Q: The target is a DUF5110 domain-containing protein from Candidatus Marsarchaeota: MAKFDGVKGYLLLEIEKSPNEVTLVFRDNRFLFISAEGGEIVLEGDDVEGSEVEGVSETGGQLEVRFKDGKRLVAKSTVGKLQSESIPE

The starting antibody Fv, numbered sequentially along each chain, is: VH: EVQLVESGGGVVQPGRSLRLSCAASGFKISEKKTHWVRQAPGKGPEWVAVIGRALNNTHSADSVKGRFTISRDNSFNTLYLQMNSLGPEDTAVYYCARDAGIPTRRRYIFGLDFWGQGTLVTVSS VL: QSVLTQPPSVSGAPGQRVTISCTGSSSNIGADFGVHWYQQLPGRAPKLLIFDNNKRPSGVPDRFSGSKSGTSASLAITGLQTEDEAYYYCQSYDYILRRYVFGGGTKVTVL

This is the structural model for those sequences.
Amino acid sequence: MAKFDGVKGYLLLEIEKSPNEVTLVFRDNRFLFISAEGGEIVLEGDDVEGSEVEGVSETGGQLEVRFKDGKRLVAKSTVGKLQSESIPE
Amino acid sequence: EVQLVESGGGVVQPGRSLRLSCAASGFKISEKKTHWVRQAPGKGPEWVAVIGRALNNTHSADSVKGRFTISRDNSFNTLYLQMNSLGPEDTAVYYCARDAGIPTRRRYIFGLDFWGQGTLVTVSS
Amino acid sequence: QSVLTQPPSVSGAPGQRVTISCTGSSSNIGADFGVHWYQQLPGRAPKLLIFDNNKRPSGVPDRFSGSKSGTSASLAITGLQTEDEAYYYCQSYDYILRRYVFGGGTKVTVL
């Protein structure tokens, strides 16, 4: 099973952001948690609430969420790496 | 201990503006999403707007979009609703309310755990 | 019109059981967003009574209970007391409308 399969194909309902933590809330009680140690998270990209996830990639310590309508959301840390966890896995 | 107190309601003519305030105590308003919900006489509640933990994370109902603006001042621990171009359909008691949020990592509660007492807005000619 | 449907009123004598229905659809109650119930006593602010279908906040007596089945939910009050006379509202989230959705409210009258 690939990491992030638990959110692939699901509708993004909510983005809850703080300086060092982001929670993406999906339909059917699914989540993507993103955190940074020692830095802040910067979100870049499109207005993605209401779009369904096509896929999630981790590259170079960044996290990219791609959506079926062609939109994207990128999470970056201002210092160091991100940690991420999806529920379910 | 958590309290939300609305103020700024009153009687206004159609087309006028009004600004509502909601003073929060018992929690930091910057740490929770907060909402405005209104209730017209004899009707159920209607969600109006929400502001997230980040100040620019706002959403509002289609019925008020472009006319109402939710905002927050973290240093005064206070939520605001700027209401422009008021019409009779905006007559209601306006409540501020705190989002219940995520009590566990497996469940987001789309609910309102604390409400203020409300402030009445009447739009009449 | 409210997105969730409640009866306008129910009544019972002290000590009796009353129930309040809340009917939604597949995009809200049927999508497992949970149903929340609020009690609004006369002249008072709404108060969270039941959350996430059947959970009671601290301080809410166990004579209040909630349940959910399919696209509908129910609030039950057993041992009805005069102080229970109030308006009761159900609430959930609708993923198509992308908003919090409420019932029109039910007045409970204690005879």

A: Every structure and outcome here comes from computational prediction, not from laboratory measurement.

Q: With H: and L: marking the antibody's heavy and light chains, and target residues unprefixed, what does H:Arg106→Pro/H:Tyr108→Trp do?

A: In CDR-H3, H:Arg106 grazes Asn29, Phe31 and Ile87, while H:Tyr108 rests on Glu14 and Val25. The calculation disfavors this mutant, so the starting design remains the parent. No reliable pose emerges. Proline may distort the loop, or tryptophan may crowd the interface.

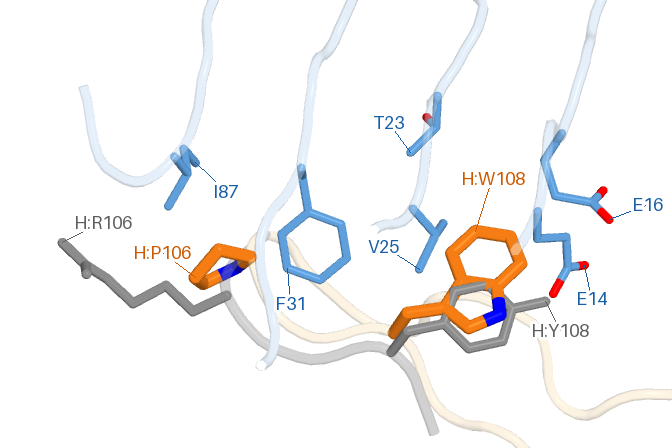
H:Arg106→Pro/H:Tyr108→Trp, with old side chains gray, new ones orange and target residues, including Glu14, Val25 and Phe31, blue. These views use one predicted model apiece and draw its polar contacts as dashes; the discussion ignores those that don't recur across predictions.

Q: What about H:Arg106→Trp/L:Phe33→Arg?

A: Besides the lightly engaged H:Arg106, this replaces a CDR-L1 ring lying against Leu13. The pair is predicted to impair binding. Its pose is too uncertain to interpret, though a charged group would plausibly suit leucine less well than phenylalanine does.

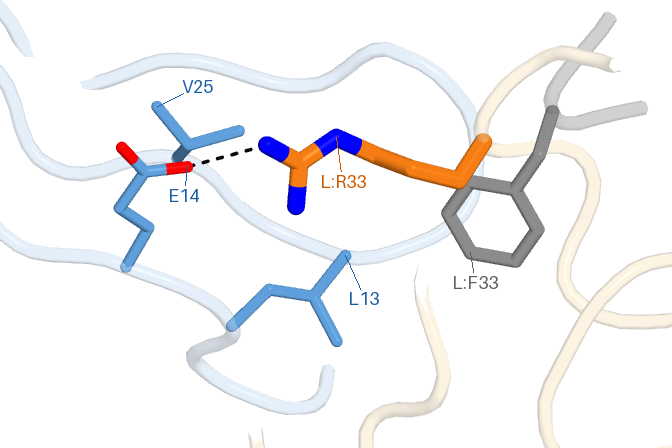
L:Phe33→Arg beside target Leu13, Glu14 and Val25.

Q: And H:Gly52→Lys?

A: This CDR-H2 glycine has no stable target contact. Predicted affinity increases greatly, and the mutant becomes the parent. The lysine lies against Glu14 and Glu49 and forms salt bridges to both, so the gain probably comes from placing a positive charge between these acids. Elsewhere, H:Pro103 settles against Glu16 and Thr23, while H:Arg107 loses its packing against Asn29.

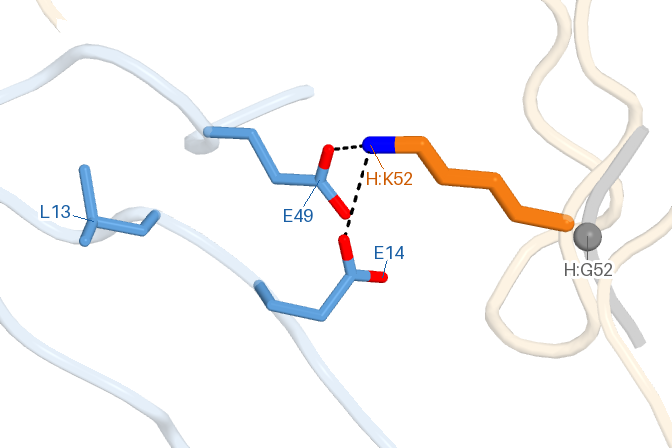
H:Gly52→Lys with target Leu13, Glu14 and Glu49, the old binder overlaid on the new pose.

Q: How does H:Leu55→Phe/H:Ala100→Pro compare with that parent?

A: H:Leu55 in CDR-H2 touches Leu43, and H:Ala100 in CDR-H3 has no lasting contact. The modelled interaction gets weaker. Phenylalanine still meets Leu43 and proline finds no partner, but H:Lys33 loses packing against Glu14, as does H:Pro103 against Glu16. Either substitution could be shifting the loops.

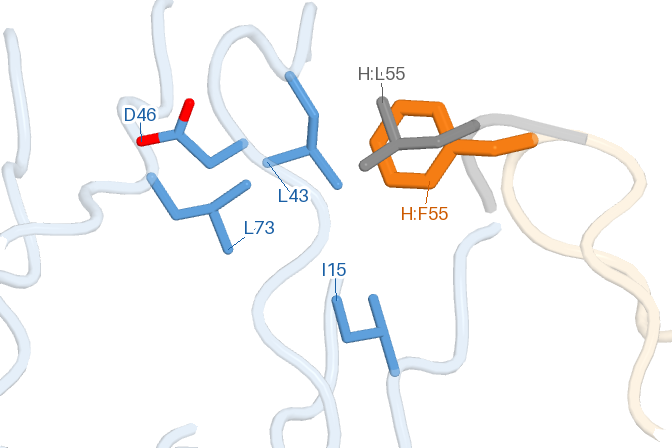
H:Leu55→Phe among target Ile15, Leu43, Asp46 and Leu73.

Q: What happens with H:Ile102→Val?

A: In the parent, this CDR-H3 isoleucine makes no consistent contact. Predicted affinity is essentially unchanged, and the parent stays. Valine makes none either, which suggests that the extra methyl group contributes little.

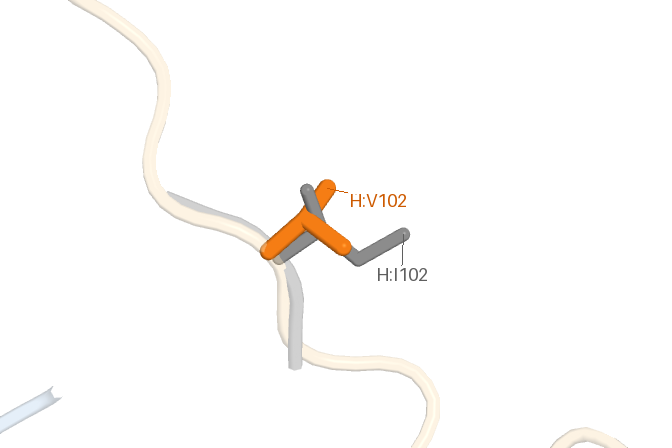
A close view of H:Ile102→Val.

Q: And with H:Arg105→Asn?

A: This CDR-H3 arginine leans on the target's Phe33 and forms a salt bridge with Glu85. The substitution is predicted to impair binding. Asparagine only brushes Phe33 and Ile87, and probably lacks the reach and charge to replace those contacts.

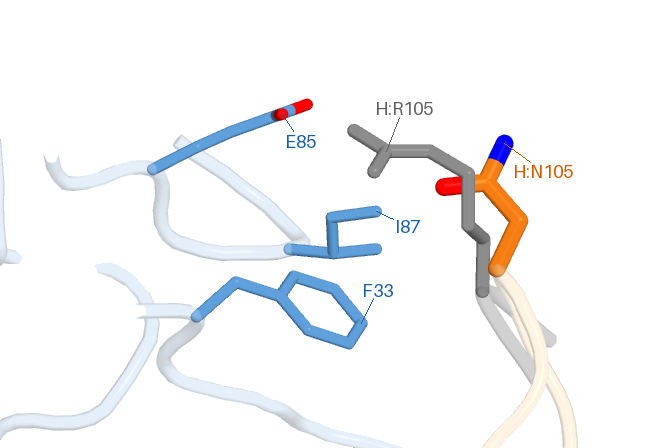
H:Arg105→Asn near target Phe33, Glu85 and Ile87.

Q: How does H:Arg107→Ser fare?

A: H:Arg107, in the same loop, hydrogen-bonds to Asn29. Predicted affinity decreases. Serine makes only glancing contact with Phe31 and seems too short to keep the bond.

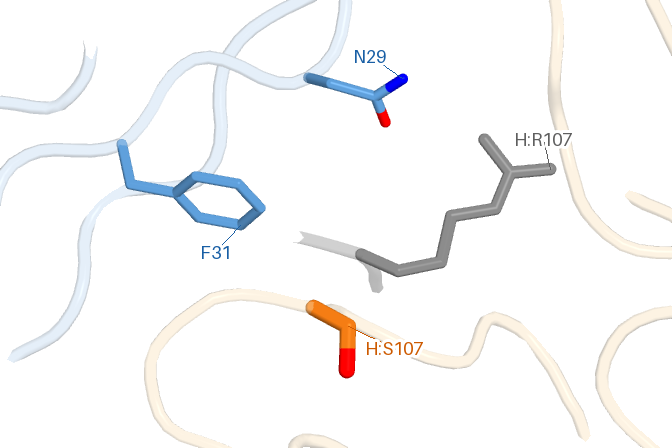
H:Arg107→Ser with target Asn29 and Phe31.

Q: What does H:Arg53→Leu/H:Arg105→Asn do?

A: H:Arg53 in CDR-H2 touches Ser18 and hydrogen-bonds to the Lys17 backbone, while H:Arg105 engages Phe33 and Glu85. The calculation favors this pair, which joins H:Lys52 in the new parent. Leucine has no stable contact, and asparagine just skims Phe31. However, H:Lys33 gains a salt bridge to Glu16 and H:Leu55 reaches Glu44, although H:Lys52 loses its packing against Glu14.

Since H:Arg105→Asn alone is disfavored, the benefit appears to depend on H:Arg53→Leu, which is not tested by itself. Removing a positive charge near Lys17 may let the loops seat differently.

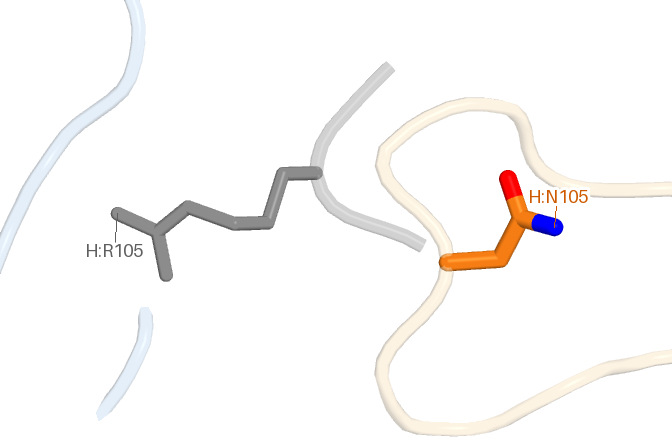
H:Arg105→Asn, with the old binder superimposed on the new pose.

Q: From there, what about H:Ala54→Arg/H:Arg107→His?

A: H:Ala54 in CDR-H2 sits against Ile15, and H:Arg107 still bonds to Asn29. The modelled interaction gets much weaker. The new arginine hydrogen-bonds to the Asp46 backbone, but H:Leu55 comes away from Leu43 and Glu44, and histidine only grazes Asn29 and Phe31. Bulk at H:54 may displace its neighbor, compounding the lost bond to Asn29.

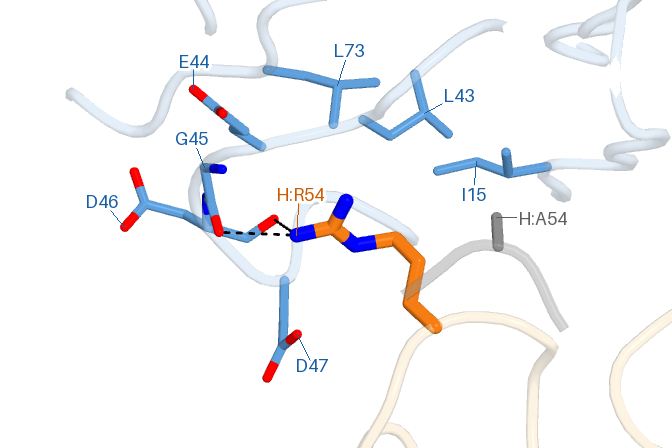
H:Ala54→Arg amid target residues including Ile15, Leu43, Glu44 and Asp46.

Q: And H:Lys33→Tyr/H:Pro103→Asn?

A: H:Lys33 in CDR-H1 forms salt bridges with Glu14 and Glu16, and H:Pro103 in CDR-H3 rests on Glu16. Predicted affinity decreases sharply. Tyrosine hydrogen-bonds to Glu14 and the Ile15 backbone, asparagine has no lasting contact, and H:Tyr108 loses its hydrogen bond to Glu16. Neutral bonds probably substitute poorly for charge pairing here, though losing the proline may also matter.

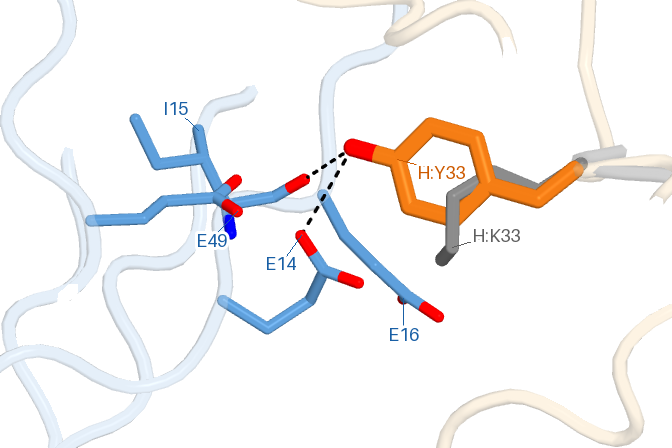
H:Lys33→Tyr with target Glu14, Ile15, Glu16 and Glu49.

Q: What comes of H:Lys33→Arg/L:Tyr95→Val?

A: Along with that bridging lysine, this replaces a CDR-L3 tyrosine that lies against Leu11 and Arg27 and hydrogen-bonds to the latter. Predicted binding is about the same, so the parent is kept. Arginine preserves both salt bridges, and valine touches Leu13 and Arg27 without the hydrogen bond. Retaining charge and some packing may suffice, or opposing effects may cancel.

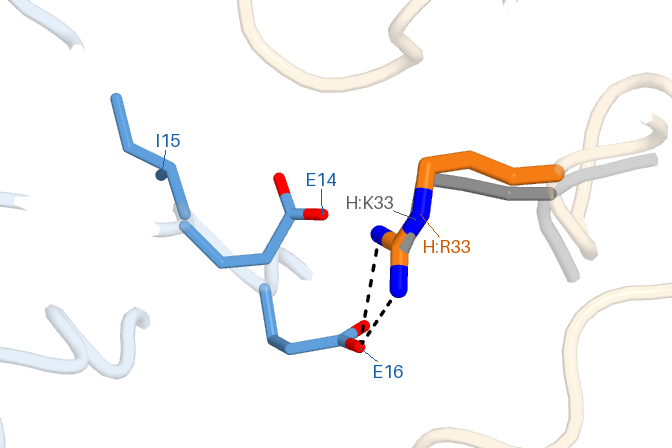
H:Lys33→Arg beside target Glu14, Ile15 and Glu16.

Q: And of H:Lys33→Arg/H:Arg107→Ser?

A: The lysine pairs with Glu14 and Glu16, and H:Arg107 bonds to Asn29. The calculation shows no clear preference, and neither substitution is adopted. H:Arg33 keeps the bridges, serine skims Phe31, and H:Phe110 gains contact with Glu14. Serine is disfavored alone in the earlier parent, so either H:Arg33 compensates or this parent relies less on Asn29.

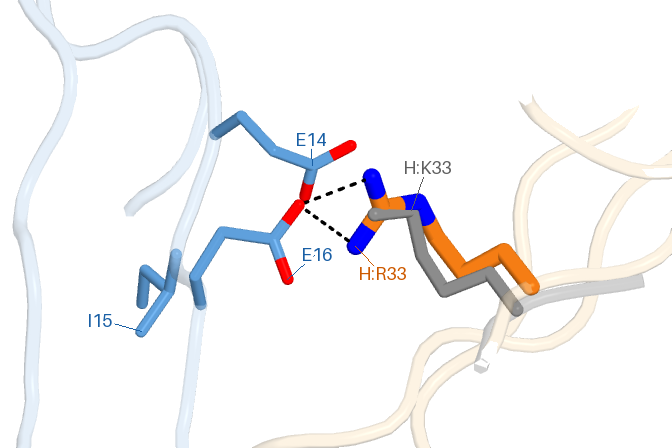
H:Lys33→Arg in this mutant, with target Glu14, Ile15 and Glu16.

Q: How does H:Ile29→Phe/H:Leu55→Gly turn out?

A: H:Ile29 in CDR-H1 has no steady partner, whereas H:Leu55 nestles against Leu43, Glu44 and Leu73. The mutant is strongly disfavored by the calculation. Neither new residue engages the target, H:Ala54 leaves Ile15, and H:Asn57 loses its hydrogen bond to Asp47. The leucine probably anchors CDR-H2 on a hydrophobic patch, though an indirect effect of H:Phe29 cannot be excluded.

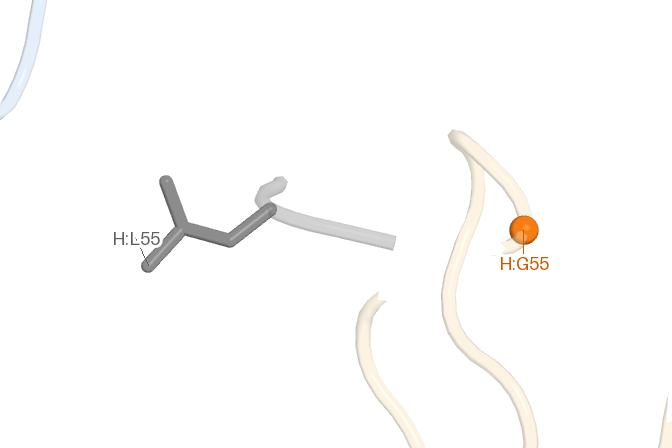
H:Leu55→Gly, with the old binder overlaid on the new pose.

Q: What about H:Pro103→Gly?

A: The proline ring lies against Glu16. The modelled interaction gets weaker. Glycine makes no stable contact, although H:Ile102 now meets Glu16. Proline likely supplies both packing and loop rigidity, which glycine cannot.

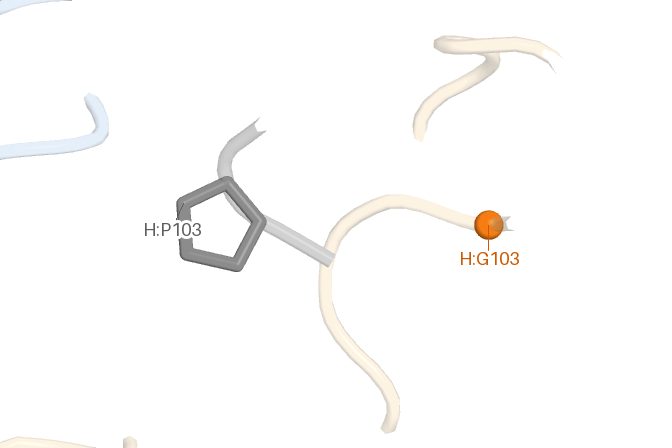
H:Pro103→Gly, with the old binder placed on the new pose.

Q: And L:Tyr93→Ile?

A: This CDR-L3 tyrosine only brushes Leu13 in the parent. The substitution is predicted to impair binding severely. Isoleucine has no consistent contact, and L:Asp32 loses its hydrogen bond to Asn29, while some packing is gained elsewhere. These contacts do not explain so large an effect; perhaps the ring supports neighboring loops.

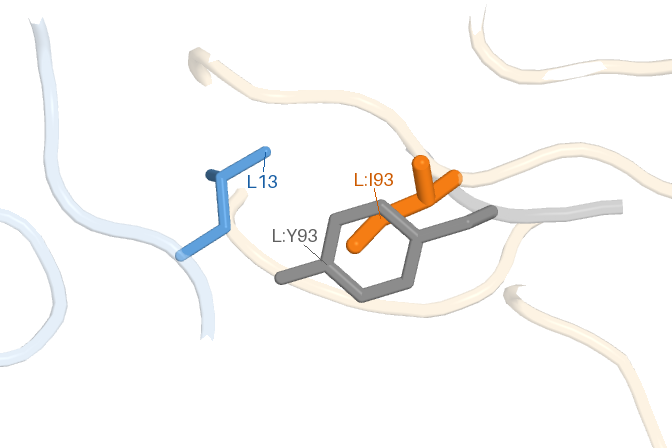
L:Tyr93→Ile near target Leu13.

Q: What does H:Asp99→His/H:Thr104→Arg do?

A: In CDR-H3, H:Asp99 sits near the similarly charged Glu16, and H:Thr104 grazes the target's Phe33. Predicted affinity holds about level, leaving the parent in place. Histidine lightly touches Glu16, arginine finds no partner, and H:Lys33 loses packing against Glu14. Any relief of repulsion may be small or offset.

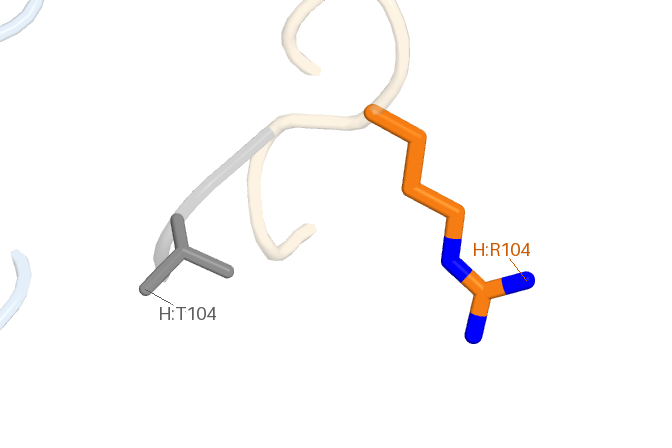
H:Thr104→Arg, with the old binder superimposed on the new pose.

Q: And H:Arg106→Tyr?

A: In this parent, the arginine rests against Ile87. The modelled interaction is about as strong as before, and the substitution is not kept. Tyrosine spreads across the target's Phe31, Phe33 and Ile87, so a ring seems to fit, but the broader contact brings no evident advantage.

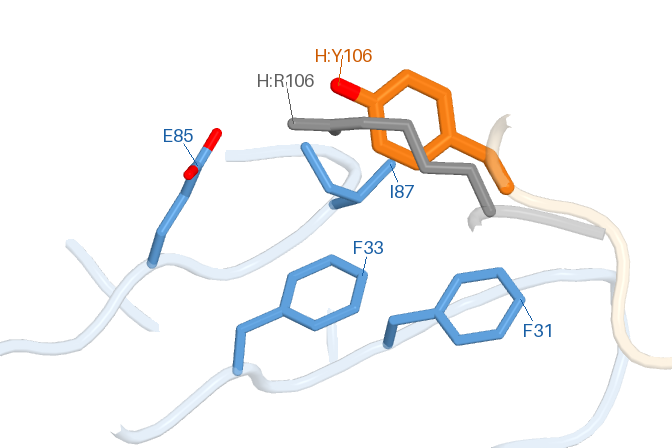
H:Arg106→Tyr with target Phe31, Phe33, Glu85 and Ile87.

Q: Which design is best overall?

A: It is H:Gly52→Lys/H:Arg53→Leu/H:Arg105→Asn, predicted to bind far better than the starting antibody: VH: EVQLVESGGGVVQPGRSLRLSCAASGFKISEKKTHWVRQAPGKGPEWVAVIKLALNNTHSADSVKGRFTISRDNSFNTLYLQMNSLGPEDTAVYYCARDAGIPTNRRYIFGLDFWGQGTLVTVSS VL: QSVLTQPPSVSGAPGQRVTISCTGSSSNIGADFGVHWYQQLPGRAPKLLIFDNNKRPSGVPDRFSGSKSGTSASLAITGLQTEDEAYYYCQSYDYILRRYVFGGGTKVTVL

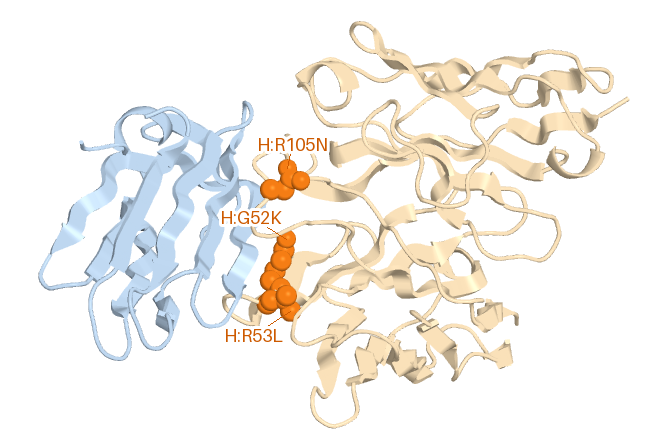
The whole final complex, with the target pale blue, the binder pale orange and side chains that differ from the start as orange spheres.

Q: What does this target want from a binder?

A: The predictions chiefly favor long, positive side chains facing Glu14, Glu16 and Glu49: lysine at H:52, and lysine or apparently arginine at H:33. Beside them, they favor a small residue at H:54 against Ile15, and leucine at H:55 against Leu43 and Leu73. Proline at H:103 and tyrosine at H:108 cover Glu16 and Val25, while L:Phe33 and L:Tyr95 meet Leu13, Leu11 and Arg27. Tyrosine is strongly preferred to isoleucine at L:93 despite its faint contact, and the value of arginine at H:105 and H:107 seems to depend on the other substitutions.

The predictions argue against neutralizing H:33, enlarging H:54 or stripping the side chain from H:55, though each of these warnings rests on a paired substitution. Glycine at H:103 is disfavored on its own. Positive charge appears most useful where it reaches an acidic side chain: the best design does without it at H:53, and no mutant adding it at H:54, H:104 or L:33 is favored.